# Editing an antibody against a Vibrio HEPN domain protein

The starting design is an antibody Fv, with a heavy chain (HC) and a light chain (LC), set against helices of the pEK499-p136 HEPN domain-containing protein from Vibrio. Every structure and binding outcome here is computed, not measured.

Target sequence: MDSEGMEALAVSKSNVSTIVWATLCLEQKMERVLTDFFFGKFCGFDPKRHLFEKELLESSAMQFSFKKKLVQKVCVEHQGLSGKKSSKLQGALKRVMEVRNAFAHGQMTLDAKDGVVLNFYSGEHKKFRLNEKFWLNVEADFQTAEELLSEIIT

Starting design: VH: EVQLVQSGAEVKKPGESLKISCKGSGYSLSSPSFGWVRQMPGKGLEWMGDIFLFDSATTYSEKFKVQVTISADKSISTAYLQWSSLKASDTAMYYCARAKGLFHKGLGPILAYWGQGTLVTVSS VL: DIVMTQTPLSLSVTPGQPASISCRSSQSLVNSDGNSNLHWYLQKPGQSPQLLIYKVSNRASGVPDRFSGSGSGTDFTLKISRVEAEDVGVYYCSQRRGLSTTFGQGTKVEIK

Predicted starting complex, target first:
């Protein structure tokens, strides 16, 4: 039994929890962008805002991808970010969503040659090699999305 | 700016329980990993363990595995170090430290951010 | 656990002169992706530890370029090209191969 490989597998499994949490955090920031656009930034309790948040934004019918699309429209139409920054945000959110979906539907294995591998189906059979480079790239996408969403909110 | 604020100094007697805390601030998507490091008077640094906030996954040094409990409350970005029964040999400075970066990359905690320390004195 | 051995344990240096600290591990620190999680910390008198060098040779933010790290496998070195009074304290190496972290015993650096 390769103890380094088993430790790498445990680390990768622990990182799945981080992906879930970090994706929820990004989704909440997107929701804040949308509610601020429709209701303003500093309203107190507003029954219409509350209904919008609870029945639309938090519903299972309004998915991450749809919120991402709405945020794009808000940025384009109302200049929340420059076009370049808006495009960068959309790219980062897309890659975050793809990574989250891969982990939700994929299988993690330990391969003698490739180390820890996530195998998943997305139109075809695909894999991610879960090495340091992979996690750094994913981290960069989360950080980019968080920073740009925070810029819109402030 | 990531800041780590530890709970205040403690003076305890052998056999008493203790729970000390480390709270991160200035955070939106900062590292979820907290580490605990002991420094006995006049001695070097000893890693005790670390915890991921999001799933409470802990890794302990074998030396400390049965002596302490590491826990976290992710809702307030706080990690804890806990003894059920203190000994005089637990007299030490206890540091929390936090890794840079969001994911555990096989890097372990590159302990980029350190708390001010919590002095625990255990004497009769 | 991987044992980290520092030499020397104490070092007295004339201001402006170079200093070199060795750190040796009981096993190779090279991970499967070729990286080594070998880090250096400085604890100044009365202060919390601070990160100096991470992953062998990368200076942490705000660390002067007179500090450099090198090495591979089991043998690693921290160098200070010109020691200044503010550099006094205890230097620790650490490793994280897998899920376990260990520190060296420390090297106390003093000014003559």
């Amino acid at each position: 039994m390769d103890s380094e490989g088993m430790e790498a597998l445990a680390v990768s499994k622990s990182n799945v929890s981080t992906i879930v949490w970090a994706t929820l955090c990004l989704e909440q920031k997107m929701e804040r962008v949308l509610t601020d656009f429709f209701f303003g930034k500093f309203c107190g309790f507003d029954p219409k805002r509350h209904l919008f948040e609870k029945e639309l934004l938090e519903s299972s019918a309004m998915q991450f991808s749809f919120k991402k699309k709405l945020v794009q429209k808000v940025c384009v139409e109302h200049q929340g970010l420059s076009g370049k920054k808006s495009s960068k945000l959309q790219g980062a959110l897309k890659r975050v969503m793809e990574v989250r979906n891969a982990f939700a539907h994929g299988q993690m294995t330990l391969d003698a040659k490739d180390g820890v591998v996530l195998n998943f189906y997305s139109g075809e059979h695909k894999k991610f090699r879960l090495n340091e480079k992979f996690w750094l790239n994913v981290e960069a996408d989360f950080q980019t999305a968080e920073e740009l969403l925070s810029e819109i909110i402030t | 700016e990531v800041q780590l604020v530890q709970s205040g100094a403690e003076v305890k007697k052998p056999g008493e329980s203790l729970k000390i805390s480390c709270k991160g601030s200035g955070y939106s998507l900062s590292s979820p990993s907290f580490g605990w490091v002991r420094q006995m008077p006049g001695k070097g640094l000893e890693w005790m363990g670390d915890i991921f906030l999001f799933d409470s996954a802990t890794t302990y040094s074998e030396k400390f595995k049965v002596q302490v409990t590491i826990s976290a409350d992710k809702s307030i970005s706080t990690a804890y170090l806990q003894w059920s029964s203190l000994k005089a040999s637990d007299t030490a400075m206890y540091y929390c430290a936090r890794a840079k970066g969001l994911f555990h990359k096989g890097l372990g905690p590159i302990l980029a951010y350190w708390g001010q320390g919590t002095l625990v004195t255990v004497s009769s | 656990d991987i044992v980290m051995t520092q030499t020397p344990l104490s070092l007295s240096v004339t201001p402006g002169q170079p200093a070199s600290i060795s750190c040796r591990s009981s096993q190779s620190l090279v991970n499967s992706d070729g990286n080594s999680n070998l880090h250096w910390y400085l604890q100044k008198p009365g202060q919390s530890p601070q990160l100096l060098i991470y992953k062998v040779s990368n200076r942490a933010s705000g660390v002067p370029d007179r500090f450099s790290g090198s090495g591979s496998g089991t043998d690693f070195t921290l160098k200070i090209s010109r020691v200044e009074a503010e550099d006094v304290g205890v230097y620790y190496c650490s490793q994280r191969r897998g899920l376990s972290t260990t520190f060296g015993q420390g090297t106390k650096v003093e000014i003559k």

Numbering runs sequentially along each chain. In CDR-H3, HC Phe103 lies among target Asn15, Thr18, Ile19, Trp135, Val138, Glu139 and Phe142, with HC Leu102 alongside. HC Tyr27, Leu29 and Phe54 gather around target Trp21. Salt bridges join HC Lys105, LC Lys55 and LC Arg97 to target Glu139, Glu132 and Glu4, respectively.

## Round 1

With HC aspartate 55 to glutamate and HC leucine 107 to tyrosine, would the modelled binder hold on more firmly?

Result: Yes, the predicted hold is firmer, and this variant becomes the running best.

HC Asp55 hydrogen-bonds to target Ser14, whereas the longer glutamate bonds to and rests against Ser17. HC Tyr107 meets target Glu4, where leucine has no lasting contact. The HC Phe103 backbone also gains a hydrogen bond to target Glu139. Either edit could be responsible.

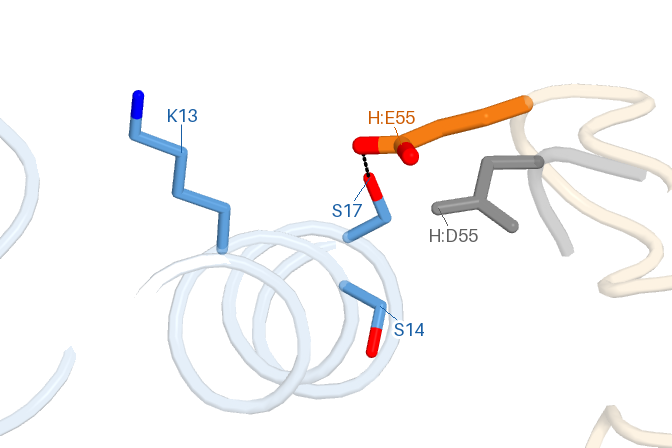
HC aspartate 55 to glutamate near target Ser14 and Ser17, with the old side chain gray, the new one orange and target residues blue. Here and below, any dashes link polar atoms that lie close in one sampled model; the text follows the consensus of the predictions, so the two can differ.

## Round 2

What is your call on HC proline 32 to leucine, HC phenylalanine 103 to leucine and LC serine 32 to lysine: keep, cut or indifferent?

Result: Indifferent; predicted binding is flat, so the running best stands.

The smaller HC Leu103 stays in the pocket but loses target Ile19 and Phe142. HC Leu32 adds contact with target Trp21, and LC Lys32 forms a salt bridge with target Asp2. Gains and losses may cancel.

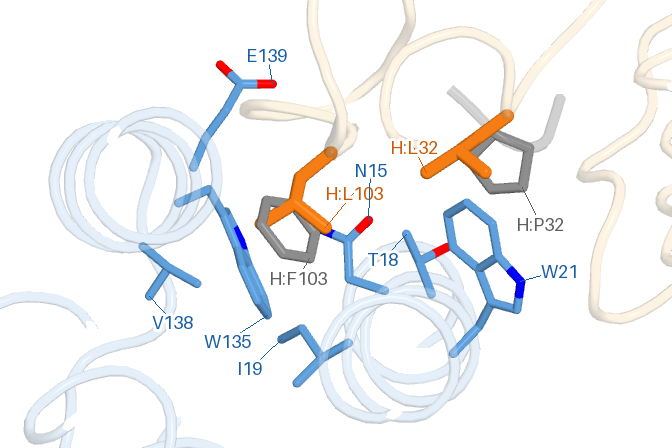
HC phenylalanine 103 to leucine and proline 32 to leucine, with target Thr18, Ile19, Trp21 and Trp135.

## Round 3

Does the variant with HC glycine 101 to arginine, HC histidine 104 to glutamate and LC leucine 99 to histidine retain, exceed or fall short of the running best's predicted binding?

Result: It retains the predicted binding, and the edits are not carried forward.

HC Glu104 gives up target Val11 but preserves the backbone hydrogen bond to Asn15. HC Arg101 and LC His99 only graze the target. Target Glu139 loses its bonds to HC Phe103 and Lys105, perhaps offset by a new hydrogen bond from LC Ser32 to target Glu4.

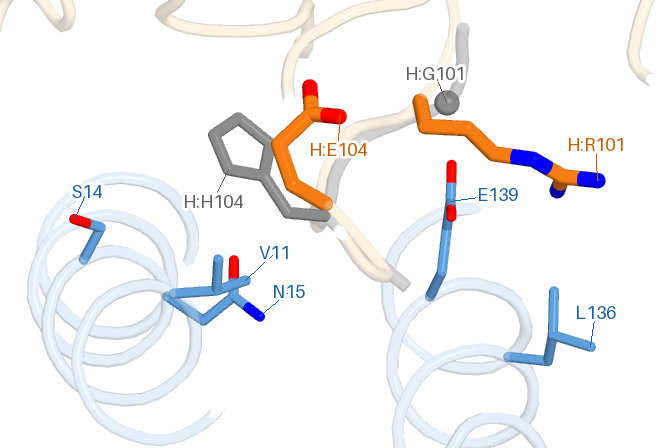
HC histidine 104 to glutamate and glycine 101 to arginine, with target Val11, Asn15, Leu136 and Glu139.

## Round 4

Would HC proline 32 to leucine, glycine 101 to alanine and phenylalanine 103 to asparagine tighten the modelled grip?

Result: No, the predicted grip is far weaker, and the edits are dropped.

The variant cannot be placed reliably on the target. A small polar asparagine probably suits the largely hydrophobic pocket of HC Phe103 poorly, though the other edits may contribute.

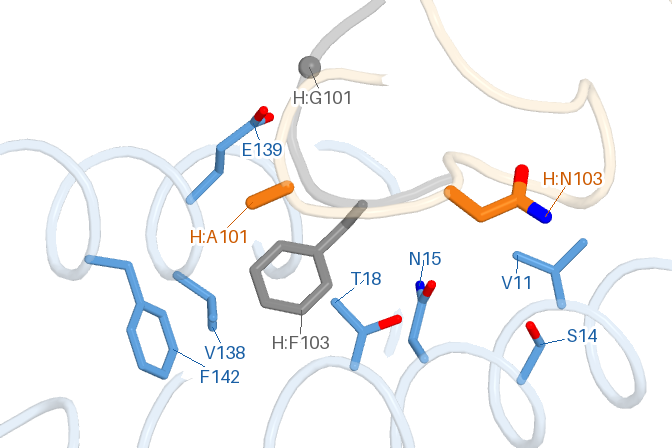
HC phenylalanine 103 to asparagine and glycine 101 to alanine, with target Thr18, Val138, Glu139 and Phe142.

## Round 5

Keep, cut or indifferent: HC phenylalanine 103 to tryptophan, HC histidine 104 to leucine and LC glycine 98 to proline?

Result: Cut; computed binding worsens sharply.

The binder shifts. HC Trp103 reaches target Ala22 but loses Asn15, Ile19, Trp135 and Val138, suggesting that its double ring is too large for the pocket. HC Leu104 lacks the backbone bond to target Asn15, and HC Leu102 leaves target Thr18 and Phe142, although LC Pro98 gains target Glu7 and Val11.

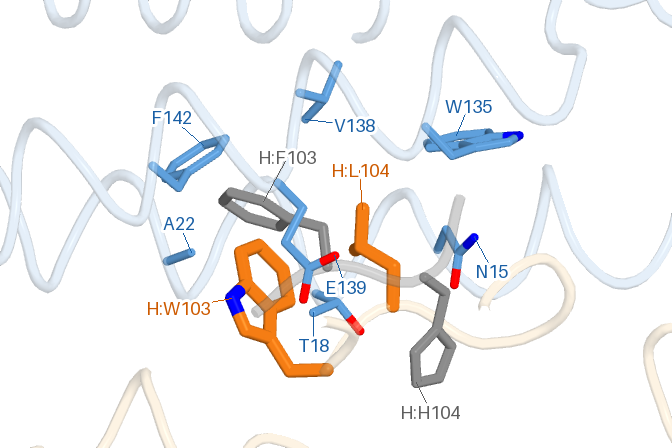
HC phenylalanine 103 to tryptophan and histidine 104 to leucine near target Asn15, Ala22 and Trp135, with the old binder laid onto the new pose.

## Round 6

With HC leucine 29 to isoleucine, leucine 102 to isoleucine and tyrosine 107 to leucine, does predicted binding match, exceed or fall short of the running best?

Result: Predicted binding falls short, and the edits are dropped.

HC Ile29 trades target Trp21 and Phe142 for Leu26. HC Ile102, branched closer to its backbone, loses target Thr18, and HC Leu107 lets go of target Glu4. Any of these packing losses could matter.

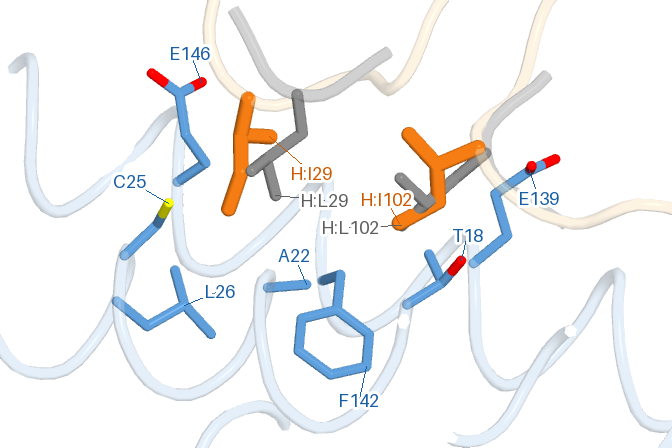
HC leucines 29 and 102 to isoleucine, with target Thr18, Leu26, Phe142 and Glu146.

## Round 7

Would the modelled binder hold more firmly with HC serine 30 to tryptophan, proline 32 to serine and phenylalanine 103 to lysine?

Result: No, it is predicted to hold far less firmly, so the running best stands.

No dependable arrangement emerges. Burying lysine's charge near target Ile19 and Trp135 is a likely cost, but the CDR-H1 edits beside target Trp21 and Thr18 cannot be cleared.

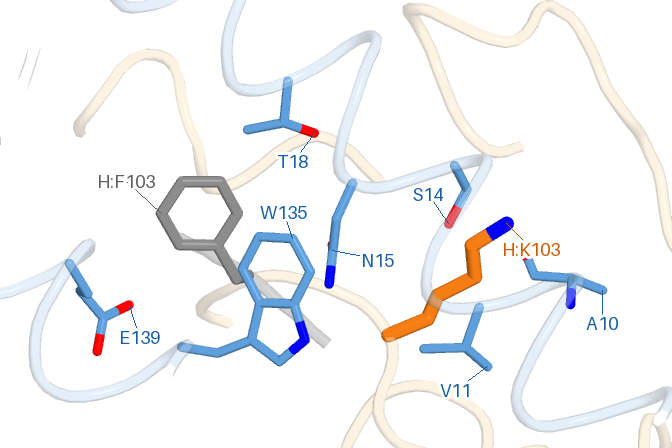
HC phenylalanine 103 to lysine near target Asn15, Trp135 and Glu139, with the variant laid onto the earlier design's pose.

## Round 8

What is your call on HC glutamate 55 to asparagine and tyrosine 107 to aspartate: keep, cut or indifferent?

Result: Indifferent; computed binding is level, and the running best stays.

HC Asn55 loses target Ser17, and HC Asp107 leaves target Glu4 and sits near the like-charged Glu132. LC Arg97 also loses its salt bridge. These contacts look poorer and do not explain the tie.

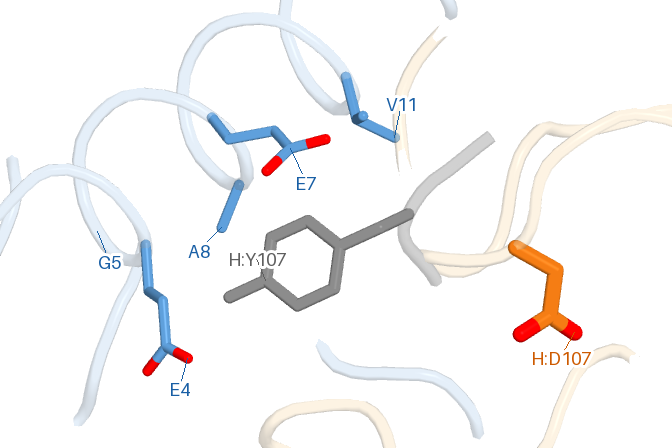
HC tyrosine 107 to aspartate, with target Glu4, Glu7 and Val11.

## Round 9

Does pairing HC phenylalanine 103 to isoleucine with LC glycine 98 to arginine retain, raise or lower predicted binding?

Result: Predicted binding falls far short of the running best, and neither edit stays.

The binder's placement becomes uncertain. Leucine is tolerated at HC 103 in round 2, so isoleucine's shape may be at fault. Alternatively, arginine may crowd the spot where LC Gly98 skims target Glu7.

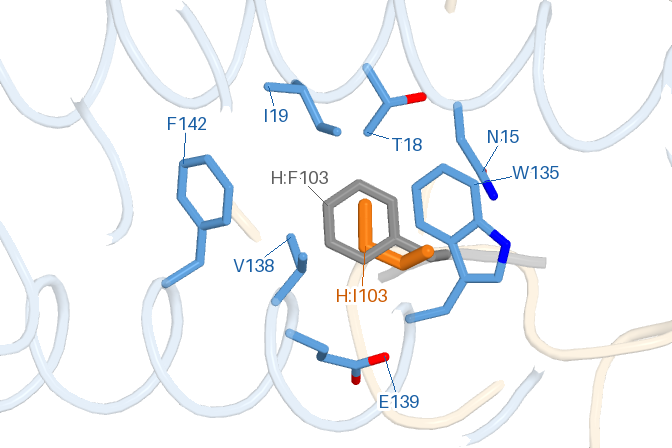
HC phenylalanine 103 to isoleucine, with target Ile19, Trp135, Val138 and Phe142.

## Round 10

Would HC leucine 102 to histidine, LC glycine 98 to serine and LC leucine 99 to asparagine strengthen the modelled hold?

Result: No, the expected hold is much weaker, and the edits are discarded.

There is no trustworthy complex to inspect. Polar residues replace HC Leu102, against target Thr18, Glu139 and Phe142, and LC Leu99, against target Glu7, so lost nonpolar packing is a plausible cause.

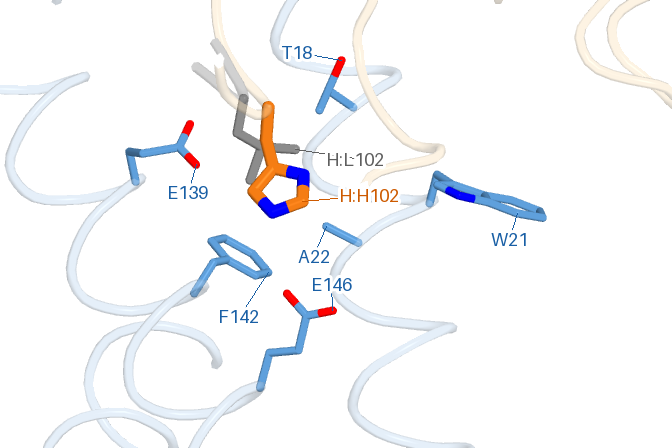
HC leucine 102 to histidine, with target Thr18, Glu139 and Phe142.

## Round 11

Keep, cut or indifferent: HC leucine 29 to isoleucine, HC serine 33 to tyrosine and LC aspartate 33 to glutamate?

Result: Keep; predicted binding improves, giving a new running best.

HC Ile29 again exchanges target Phe142 for Leu26, but this time retains Trp21 and adds a backbone hydrogen bond to Glu146. LC Ser32 gains packing and a hydrogen bond with target Glu4. Neither HC Tyr33 nor LC Glu33 steadily touches the target, though they may influence loop shape.

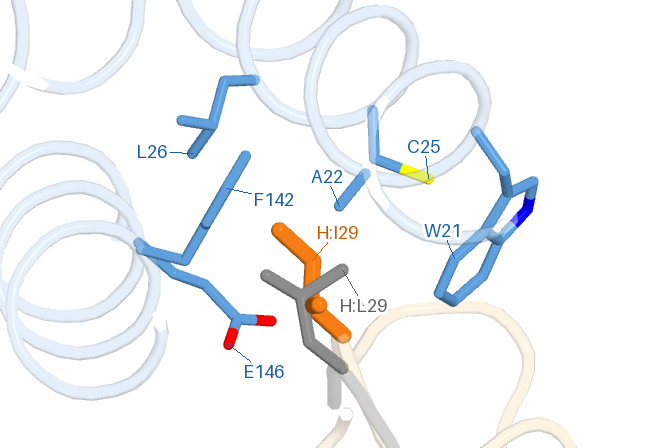
HC leucine 29 to isoleucine, with target Trp21, Leu26 and Glu146.

## Round 12

Does the variant with HC glutamate 55 to tyrosine, HC phenylalanine 103 to asparagine and LC asparagine 35 to tyrosine match, exceed or trail the running best?

Result: It trails far behind in predicted binding and is set aside.

Its position is too uncertain to assign contacts. Round 4 shares both HC Asn103 and this outcome, which points toward the missing phenylalanine without isolating it.

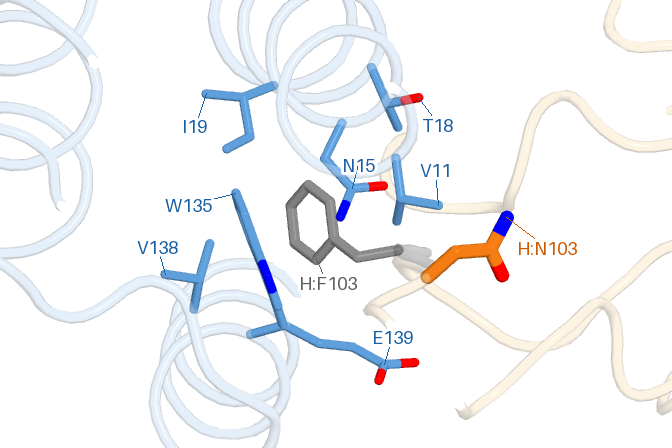
HC phenylalanine 103 to asparagine, with target Ile19, Trp135 and Val138.

## Round 13

With HC leucine 102 to threonine and tyrosine 107 to aspartate, would the modelled binder grip more firmly?

Result: No, the computed grip is far looser, and both edits are dropped.

The shorter HC Thr102 keeps target Glu139 but loses Phe142. HC Tyr107 now rests on target Glu132, where aspartate brings a like charge. LC Ser32 also loses its bond to target Glu4. Since HC Asp107 is tolerated in round 8, threonine is the likelier cause, although the surrounding sequence differs.

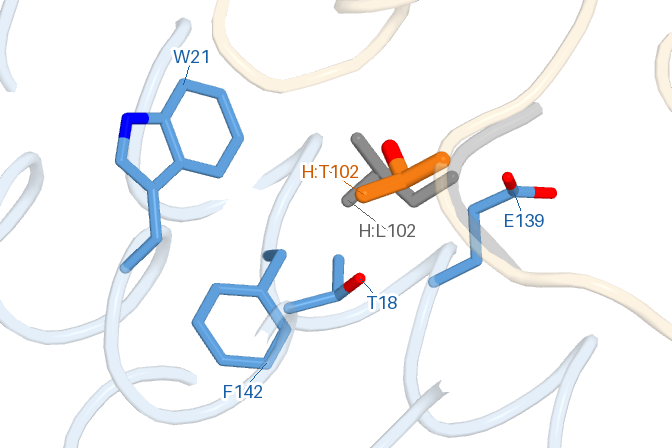
HC leucine 102 to threonine, with target Glu139 and Phe142.

## Round 14

What is your call on HC isoleucine 29 to valine, HC phenylalanine 54 to isoleucine and LC serine 32 to histidine: keep, cut or indifferent?

Result: Keep; computed binding improves, and this becomes the running best.

HC Val29 releases target Trp21, Ala22 and Cys25, gains Phe142, and keeps Leu26 and Glu146. HC Tyr27 settles onto target Glu146, Glu147 and Ser150, perhaps because a smaller neighbour lets the loop adjust. HC Ile54 adds target Ser17, while LC His32 touches target Glu4 without serine's hydrogen bond. No single edit can be credited.

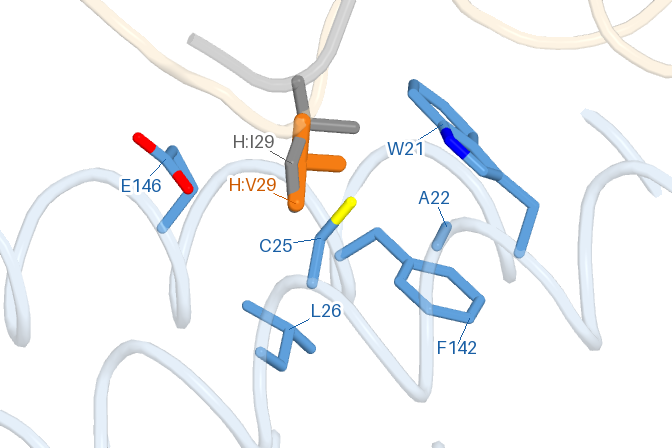
HC isoleucine 29 to valine, with target Trp21, Leu26, Phe142 and Glu146.

## Round 15

With HC isoleucine 54 to tyrosine, HC histidine 104 to lysine and LC glutamate 33 to glycine, does predicted binding match, exceed or fall short of the running best?

Result: Predicted binding falls far short, and the edits are discarded.

HC Lys104 keeps histidine's contacts and adds a hydrogen bond to target Ser14, while HC Tyr54 loses target Ser17. LC Gly33 makes no steady contact. HC Tyr27 loses target Glu147, HC Ser28 a hydrogen bond to target Glu146, and HC Val29 target Leu26. These changes do not clearly explain so large a drop.

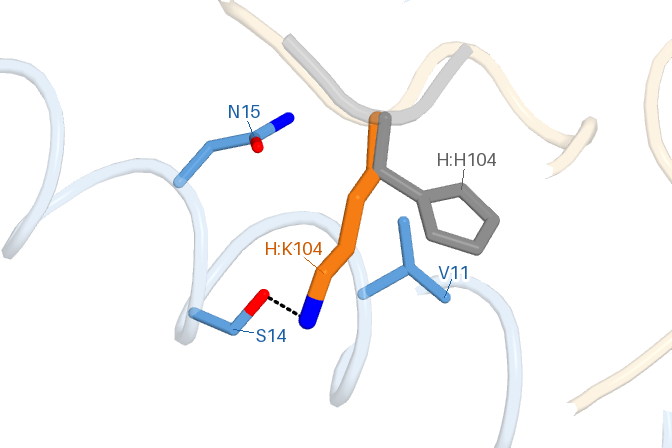
HC histidine 104 to lysine, with target Val11, Ser14 and Asn15.

## The overall best and what the target wants

The round 14 design is the overall best, with a confidently modelled interface and far better predicted binding than the start. It carries HC Val29, Tyr33, Ile54, Glu55 and Tyr107, with LC His32 and Glu33.

Final design: VH: EVQLVQSGAEVKKPGESLKISCKGSGYSVSSPYFGWVRQMPGKGLEWMGDIFLIESATTYSEKFKVQVTISADKSISTAYLQWSSLKASDTAMYYCARAKGLFHKGYGPILAYWGQGTLVTVSS VL: DIVMTQTPLSLSVTPGQPASISCRSSQSLVNHEGNSNLHWYLQKPGQSPQLLIYKVSNRASGVPDRFSGSGSGTDFTLKISRVEAEDVGVYYCSQRRGLSTTFGQGTKVEIK

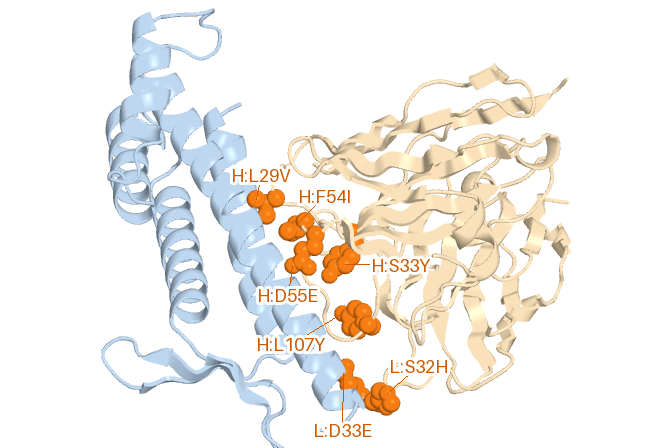
The whole final complex, with the target pale blue, the binder pale orange and side chains that differ from the start as orange spheres.

Because edits always come in groups, preferences at single positions are inferences. The predictions favor a hydrophobic core in CDR-H3: phenylalanine at HC 103, among target Ile19, Trp135, Val138 and Phe142, and leucine at HC 102, against target Phe142. Both make backbone hydrogen bonds to target Glu139. Of the replacements tried at HC 103, only leucine appears tolerated.

Around that core, they favor compact nonpolar side chains at HC 29, near target Leu26, and HC 54, near target Trp21, with HC Tyr27 and Ser28 engaging target Glu146. HC Lys105 and LC Lys55 supply positive partners for target Glu139 and Glu132, though neither is varied. HC 55 and 107 seem more forgiving.

The predictions argue against polar, charged, oversized or beta-branched side chains at HC 103, and against isoleucine, histidine or threonine at HC 102.